Scientist: The target is a YCII-related domain-containing protein from Parvularcula, possibly just one domain of it: MPNFLLIGRDHKGKPERRAGAREAHLALAERLYAEGTLLHAGALLDEEGGMAGSVVLYRAESRETLDALLKDEPYIKANVWAEVEITEYRAAPFLTD

The starting binder is a nanobody, numbered sequentially rather than by an antibody scheme: QVQLQESGGGLVQAGGSLRLSCAASAAISDFIFYGWYRQAPGKERAAAAAAFIDGSVYAADSVKGRFTISRDNAKNTVYLQMNSLKPEDTAVYYCAAEDIRERGTEYWGQGTQVTVSS

The two are predicted to dock like this:
């Protein structure tokens, strides 16, 4: 099953967007983790240690399946990320099982 | 184009309350977010409170429990109820919003002065 790496980078100077959407974001992420759809997630930090972006590793049958579940993503709904990159990802062989 | 106009600012004693209003020229149900920013003398403008299209709300730590954002969809108006005001809340307060139809564009009002006397 393919893996997808999402890199989201926040709008500069708008920390309130992430802060306001974070509870809902973590709730969705925890559910997807329990289902095996989210494999890893974390915040990208700025030089002061504040959250300024996201990295999320998904396992989904296709990009279309990923796009469908991203319609519910609170950080997309609240326009937290100024830029989103999604790239198919292959783990190193020793990390795949 | 979305136009925003603030009202309700003024002079108030510490411990008092004010309600700010922000009239919008577009349906506020179409905003992905809307909220109140403030700029105190010598400081950068910062968010005080905001609300999002999914019903989530944000409040800065300095105003939590004292400021409440609300709305009236029929009047296309956003409110900021400010209670237990402190001299540190003295600032120009701005209404801002982003419309879902123009993602990435923020609209701003002209600002309203709030002055809290000790």
């Amino acid at each position: 099953m393919p893996n997808f790496l999402l890199i989201g980078r926040d709008h500069k100077g708008k920390p309130e967007r992430r802060a306001g959407a974070r509870e809902a974001h973590l709730a969705l992420a925890e559910r997807l983790y329990a289902e095996g759809t989210l494999l890893h997630a974390g915040a990208l930090l700025d030089e002061e240690g504040g959250m300024a972006g996201s990295v999320v590793l998904y396992r989904a049958e296709s990009r279309e399946t990923l796009d469908a579940l991203l319609k519910d993503e609170p950080y997309i709904k609240a326009n937290v990320w100024a830029e989103v990159e999604i790239t198919e990802y292959r783990a190193a062989p020793f990390l795949t099982d | 184009q979305v136009q925003l106009q603030e009202s309700g600012g003024g002079l108030v004693q510490a411990g008092g309350s004010l309600r700010l209003s922000c009239a919008a020229s577009a349906a506020i149900s179409d905003f992905i977010f809307y909220g109140w920013y403030r700029q105190a003398p010598g400081k950068e403008r910062a968010a005080a409170a905001a609300a999002f299209i999914d019903g989530s709300v944000y409040a800065a730590d300095s105003v939590k429990g004292r400021f409440t954002i609300s709305r009236d969809n029929a009047k296309n108006t956003v409110y900021l109820q400010m209670n237990s005001l402190k001299p540190e809340d003295t600032a120009v307060y701005y209404c801002a919003a982003e419309d879902i139809r123009e993602r990435g564009t923020e609209y701003w009002g002209q600002g309203t002065q709030v002055t809290v006397s000790s």

Where do they meet?

Colleague: The site includes the target's helical residues Glu16, Arg17, Ala19, Gly20, Ala21, Ala24, Pro74, Ile76, Lys77 and Ala78, and its loop residues His11, Lys14 and Asn79. All structures and binding effects here come from computation, not measurement. Each variant is built on and compared with the best design so far, the incumbent.

Scientist: Take F33G+R103T. The binder's Phe33, in CDR1, rests against target Arg17. Its Arg103, in CDR3, hydrogen-bonds to the backbone of target Ile76 and lies against Asn79.

Colleague: Predicted affinity falls sharply, and no reliable complex emerges. Glycine removes the ring and threonine probably cannot reach that backbone, but either loss could be responsible.

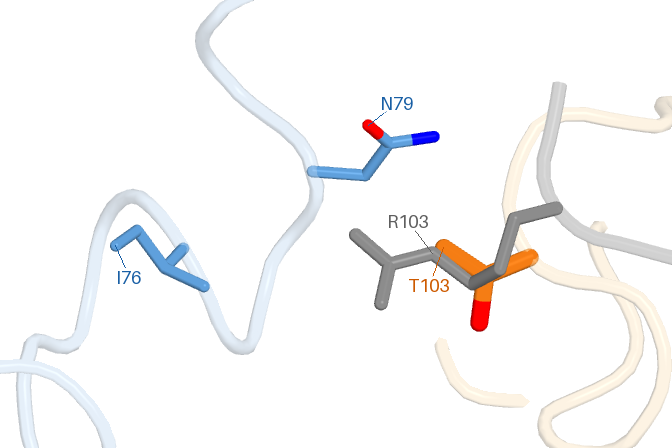
R103T is shown near target Ile76 and Asn79, with old side chains gray, new ones orange and target residues blue in all close-ups. Each close-up shows one of several predicted models, with close polar atoms joined by dashes; a bond that most other predictions lack is treated as absent in the text.

Scientist: What about F33Y+R103T, keeping a ring beside target Arg17?

Colleague: That is also expected to hurt badly, and the binding position is uncertain. Keeping a ring is not enough, though the added hydroxyl and the missing arginine are both suspects.

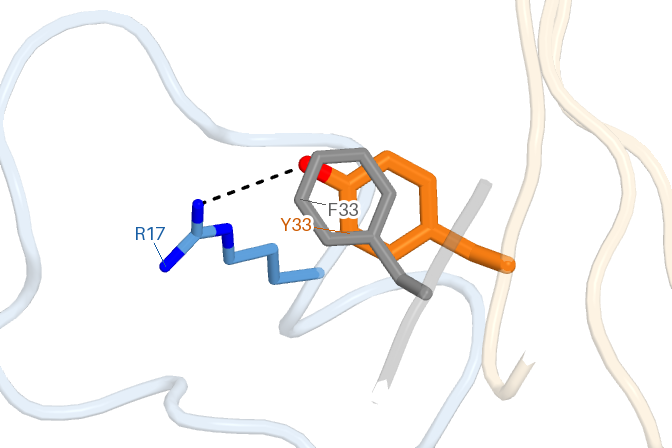
F33Y is shown with target Arg17.

Scientist: In CDR2, Asp54 only grazes target Ala24. What does D54R do?

Colleague: It is far less likely to bind, by the model, which cannot place it reliably. A long, positive side chain may be repelled by the target's nearby Lys77.

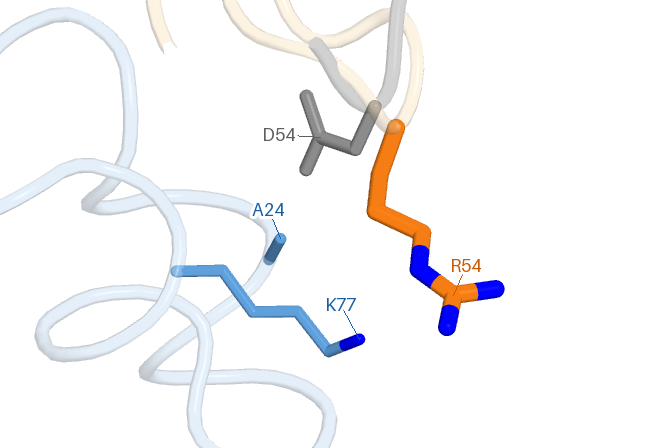
D54R is shown with target Ala24 and Lys77.

Scientist: And I53D+G104L? The binder's Ile53 has no consistent contact, and its Gly104 just brushes target Asn79.

Colleague: Predicted affinity drops steeply, with no dependable arrangement to inspect. New charge in CDR2 or new bulk in CDR3 might be at fault.

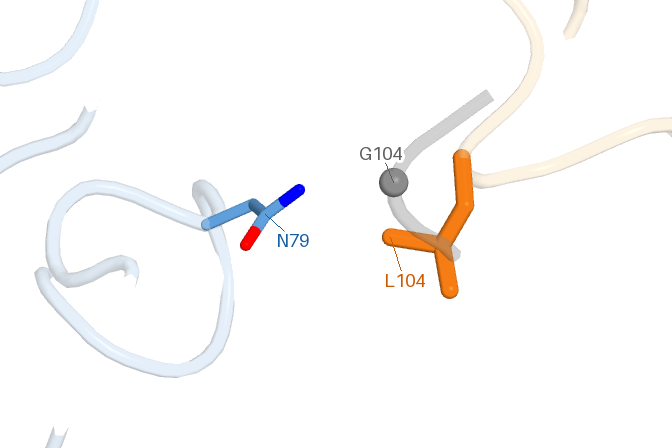
G104L is shown with target Asn79.

Scientist: F52D+I53T changes Ile53 together with Phe52, whose ring lies against target Arg17, Gly20 and Ala78.

Colleague: This pair is expected to help, and becomes the incumbent. Asp52 only skims target Ala21 and Ala78, and Thr53 makes no lasting contact, but the binder's Asp54 gains a salt bridge to target Lys77. Perhaps the smaller residues let CDR2 settle differently. Neither mutation can take the credit alone.

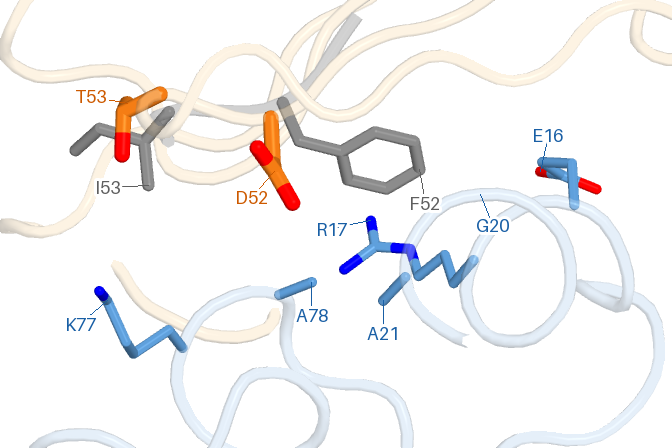
F52D+I53T is shown with target Glu16, Arg17, Gly20, Ala21, Lys77 and Ala78.

Scientist: The binder's Arg103 now hydrogen-bonds to target Asn79 as well as the Ile76 backbone. How does R103M fare?

Colleague: By the model, binding is much less likely, and the placement is unreliable. Methionine is long and flexible but cannot donate hydrogen bonds, which suggests that arginine's polar tip matters.

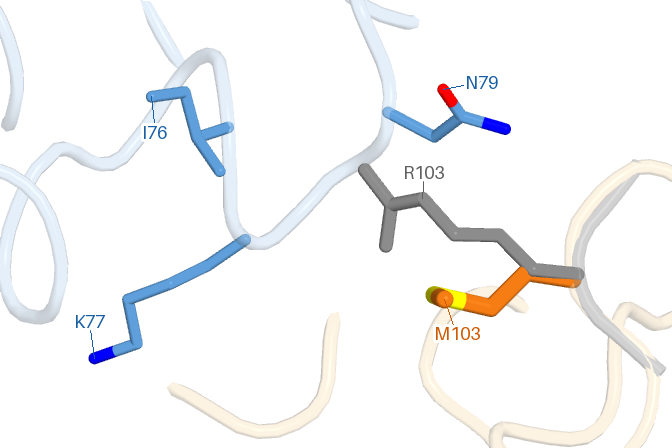
R103M, laid onto the earlier design's pose, is shown with target Ile76, Lys77 and Asn79.

Scientist: Next door, Gly104 still makes only glancing contact with target Asn79. What about G104D?

Colleague: Predicted affinity rises, so Asp104 joins the incumbent. It hydrogen-bonds to target Asn79, while the binder's Arg103 gives up its own bond to that residue. A carboxylate is a good acceptor for an amide, so the exchange may give a better fit.

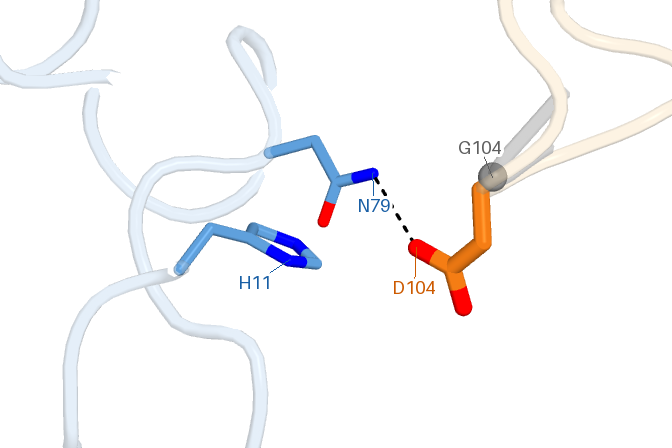
G104D is shown with target His11 and Asn79.

Scientist: The binder's Phe33 now sits against both Glu16 and Arg17 of the target. Suppose we take F33L.

Colleague: That is expected to hurt greatly, and no trustworthy complex forms. Leucine is hydrophobic too, but probably cannot replace a flat ring against those long side chains.

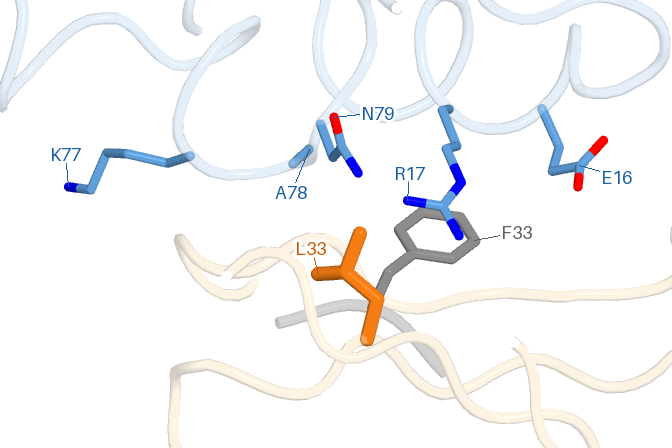
F33L, laid onto the earlier design's pose, is shown with target Glu16, Arg17, Lys77, Ala78 and Asn79.

Scientist: Tyr58, in CDR2, covers target Glu16 and Ala19. Could Y58K pair with the glutamate?

Colleague: Predicted affinity falls a long way, and the model settles on no clear position. The ring's broad surface seems to be worth more than a possible charge pair.

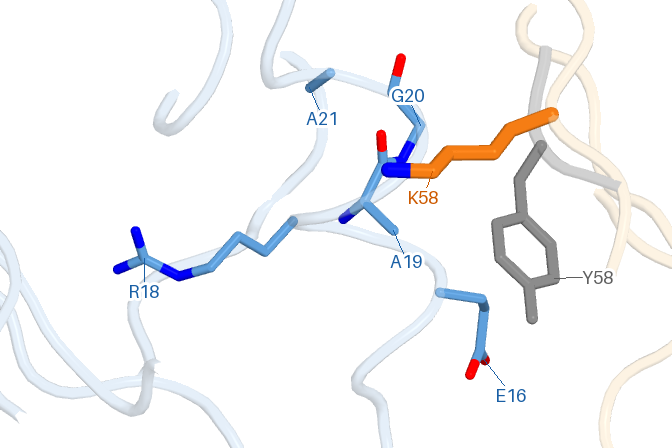
Y58K, laid onto the earlier design's pose, is shown with target Glu16, Arg18, Ala19, Gly20 and Ala21.

Scientist: And R103L, where the arginine holds the target's Ile76 backbone and leans on Asn79?

Colleague: It is less likely to bind, by the model. Leu103 keeps no steady hold on the target, and the lost hydrogen bond is a plausible cause. The contacts don't explain why it costs less than methionine did in the earlier design.

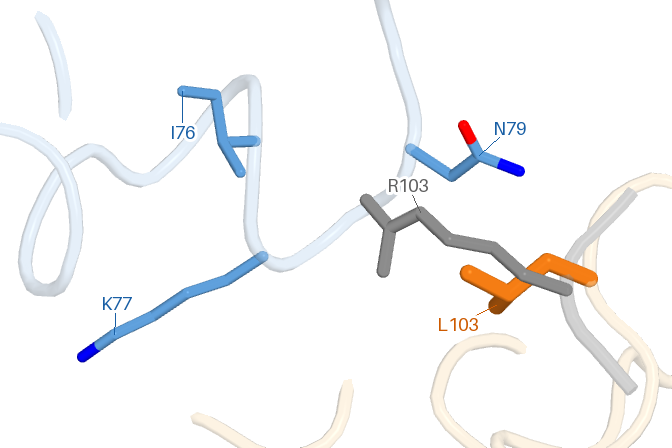
R103L is shown with target Ile76, Lys77 and Asn79.

Scientist: Consider D52E+E98Q. The binder's Asp52 rests on target Ala78. Its Glu98, in CDR3, forms a salt bridge with target Arg17 and a hydrogen bond with Asn79.

Colleague: The pair is expected to hurt severely, leaving the binding position unresolved. Glutamine lacks the charge for the salt bridge, and a longer residue 52 may crowd the helix. Their effects cannot be separated.

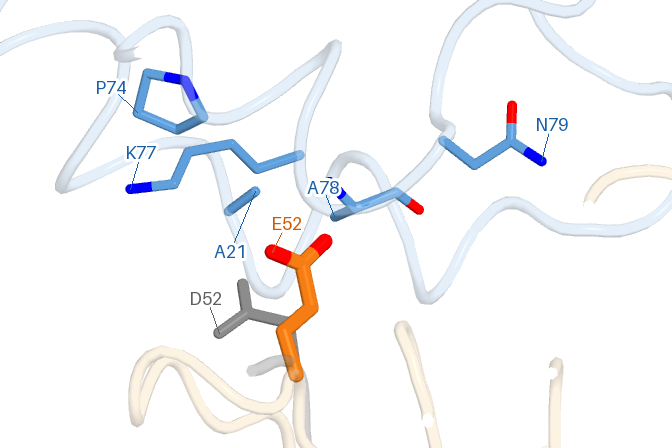
D52E, laid onto the earlier design's pose, is shown with target Ala21, Pro74, Lys77, Ala78 and Asn79.

Scientist: The binder's Val57 scarcely reaches target Gly20. What happens with V57W?

Colleague: Predicted affinity falls. Tryptophan still only grazes Gly20, so its bulk adds no useful contact, though that doesn't explain the decline.

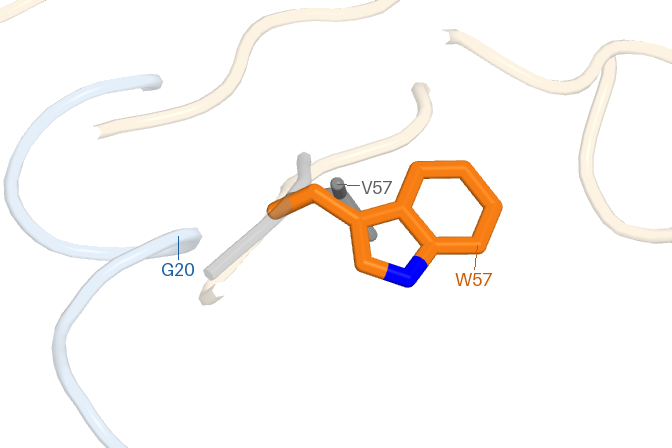
V57W is shown with target Gly20.

Scientist: How about F33Y alone, at the ring against target Glu16 and Arg17?

Colleague: It is expected to hurt. Tyr33 keeps both contacts, reaches target Ala78 and hydrogen-bonds to the Glu16 backbone. The binder's Asp104 also meets target His11, and its Glu106 lies closer against Lys14. These gains don't account for the result, but taking a hydroxyl away from water may cost more than its bond repays.

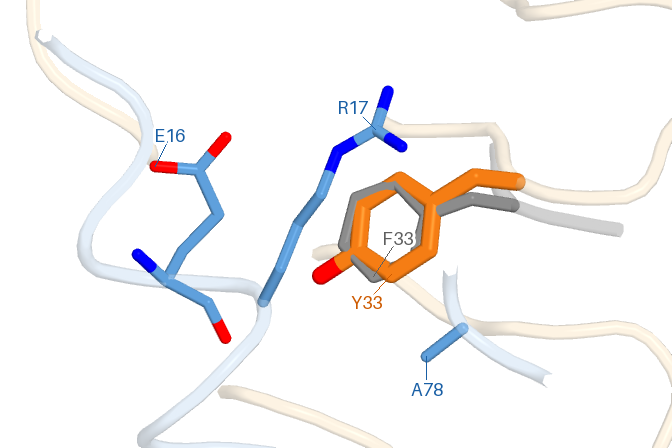
F33Y is shown with target Glu16, Arg17 and Ala78.

Scientist: R103L+E106D replaces the arginine at target Ile76 and Asn79, and shortens the binder's Glu106, which forms salt bridges with target Lys14 and Arg17.

Colleague: Predicted affinity is about level, so the incumbent stays. Leu103 again lacks a steady contact, while Asp106 keeps the salt bridges. Since R103L alone is unfavorable, the shorter acid appears to compensate, though the contacts don't show how.

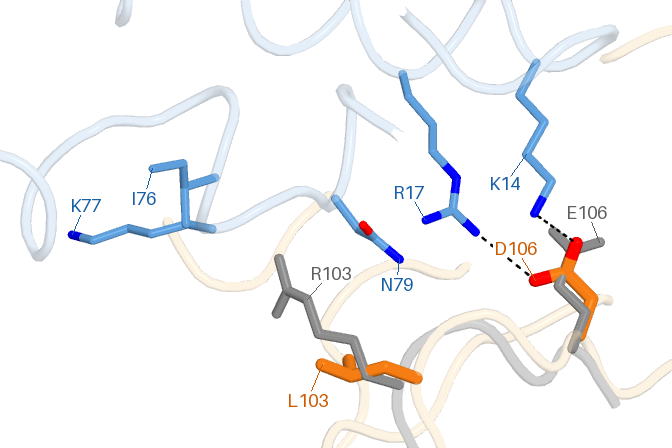
R103L+E106D is shown with target Lys14, Arg17, Ile76, Lys77 and Asn79.

Scientist: And F33Y+R103L, changing the ring at target Glu16 and Arg17 along with the arginine at Ile76 and Asn79?

Colleague: Binding becomes far less likely, by the model, with no credible placement. Each mutation is unfavorable alone, and their costs seem to compound.

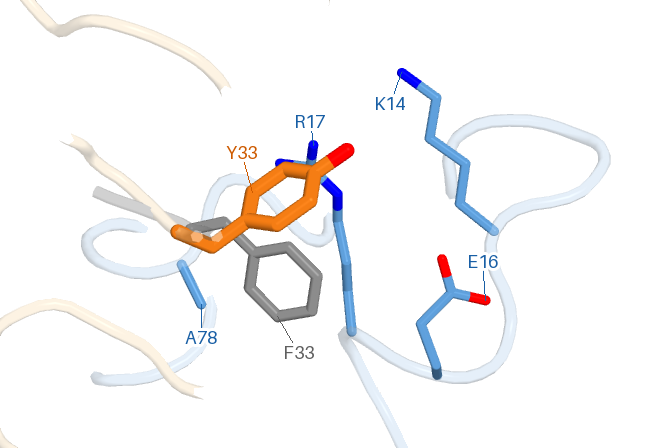
F33Y, from the variant laid onto the earlier design's pose, is shown with target Lys14, Glu16, Arg17 and Ala78.

Scientist: Ser56, in CDR2, lightly brushes target Gly20 and Ala24. What does S56G do?

Colleague: It is expected to help, and is carried forward. Gly56 keeps only a faint contact with target Gly20. No new bond explains the gain, but glycine may let the loop turn more comfortably beside the helix.

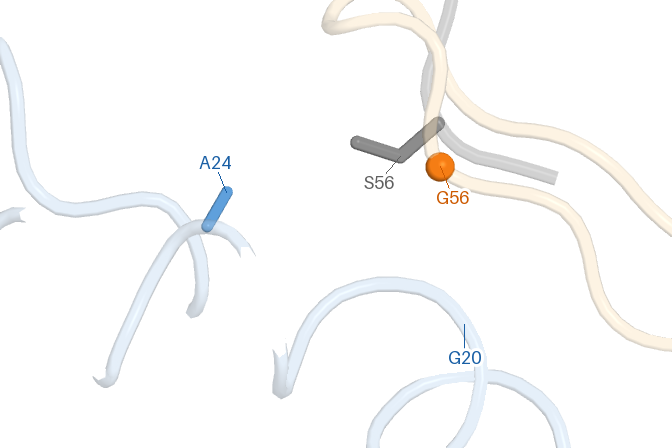
S56G is shown with target Gly20 and Ala24.

Scientist: Take T53I+D54N. The binder's Thr53 has no stable contact, while its Asp54 lies against target Lys77 and forms a salt bridge with it.

Colleague: Predicted affinity rises, making this the incumbent. The salt bridge goes, but Ile53 now rests against target Lys77, and Asn54 meets target Pro74 and hydrogen-bonds to its backbone. Isoleucine suits lysine's hydrocarbon stem, and an amide can donate to a carbonyl where aspartate cannot. Together they may outweigh the charge pair.

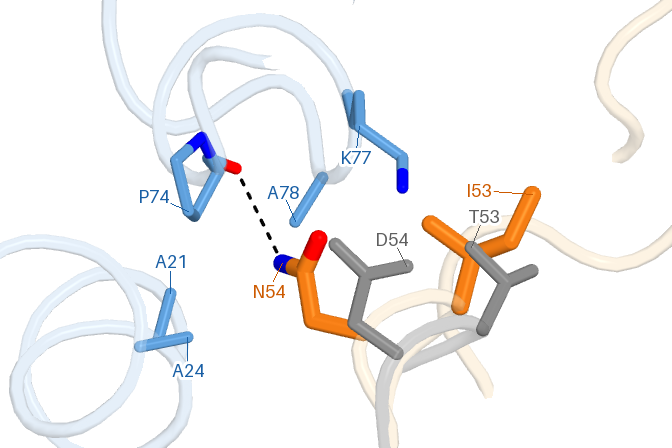
T53I+D54N is shown with target Ala21, Ala24, Pro74, Lys77 and Ala78.

Scientist: What about F33W+N54H, enlarging the ring at target Glu16 and Arg17 and replacing the amide bonded to Pro74?

Colleague: Predicted affinity falls heavily. Trp33 keeps target Arg17 but loses Glu16. His54 touches target Ala24, Pro74 and Lys77 without the backbone bond. The binder's Asp52 gains a hydrogen bond to the target's Ala21 backbone, but its Ile53 leaves Lys77. Either larger ring could be disturbing the fit.

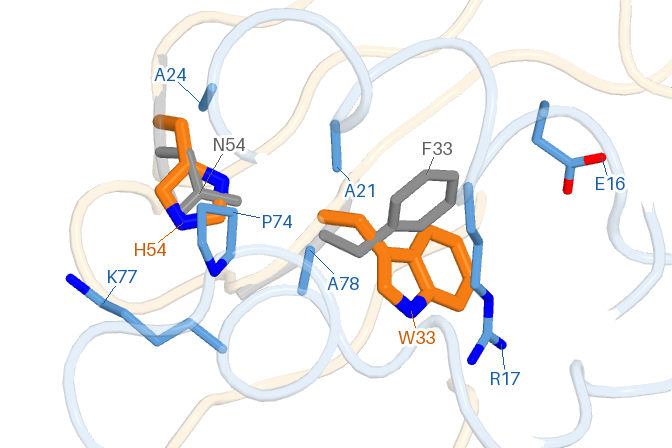
F33W+N54H is shown with target Glu16, Arg17, Ala21, Ala24, Pro74, Lys77 and Ala78.

Scientist: Which design comes out best overall?

Colleague: The one carrying F52D+D54N+S56G+G104D, with position 53 back at isoleucine. Its modelled interface is confident, and it is far more likely to bind than the start, by the model.

Its sequence is: QVQLQESGGGLVQAGGSLRLSCAASAAISDFIFYGWYRQAPGKERAAAAAADINGGVYAADSVKGRFTISRDNAKNTVYLQMNSLKPEDTAVYYCAAEDIRERDTEYWGQGTQVTVSS

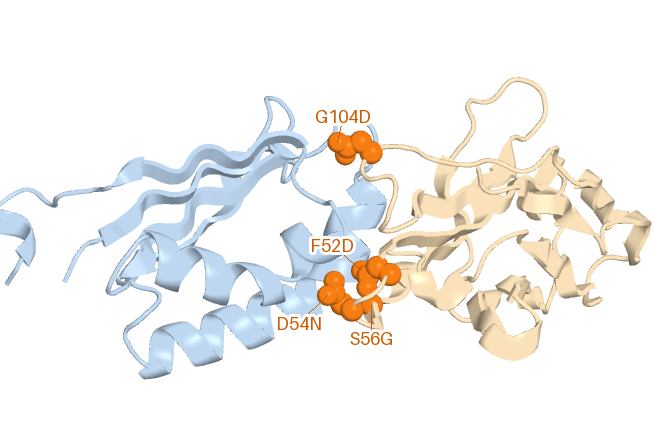
The final complex is shown with the target pale blue, the binder pale orange and side chains that differ from the start as orange spheres.

Scientist: So what does this target want from a binder?

Colleague: The predictions favor aromatic cover around target Glu16 and Arg17, from the binder's Phe33 and Tyr58. Framework Tyr37 hydrogen-bonds to that glutamate and Ala47 sits against it, though neither is varied here.

In CDR3, they favor acids at 98 and 106 facing target Arg17, with 106 also reaching Lys14. Glu98 and Asp104 hydrogen-bond to target Asn79, and Arg103 holds the Ile76 backbone, although its loss is tolerated alongside Asp106. In CDR2, the favored combination is a small Asp52 at target Ala78, a hydrophobic Ile53 against Lys77, Asn54 bonded to the Pro74 backbone, and glycine at 56.

They argue against replacing Phe33, even with tyrosine, against removing Arg103 on its own, and against arginine at 54, lysine at 58 or tryptophan at 57. Extra contacts alone do not guarantee higher predicted affinity.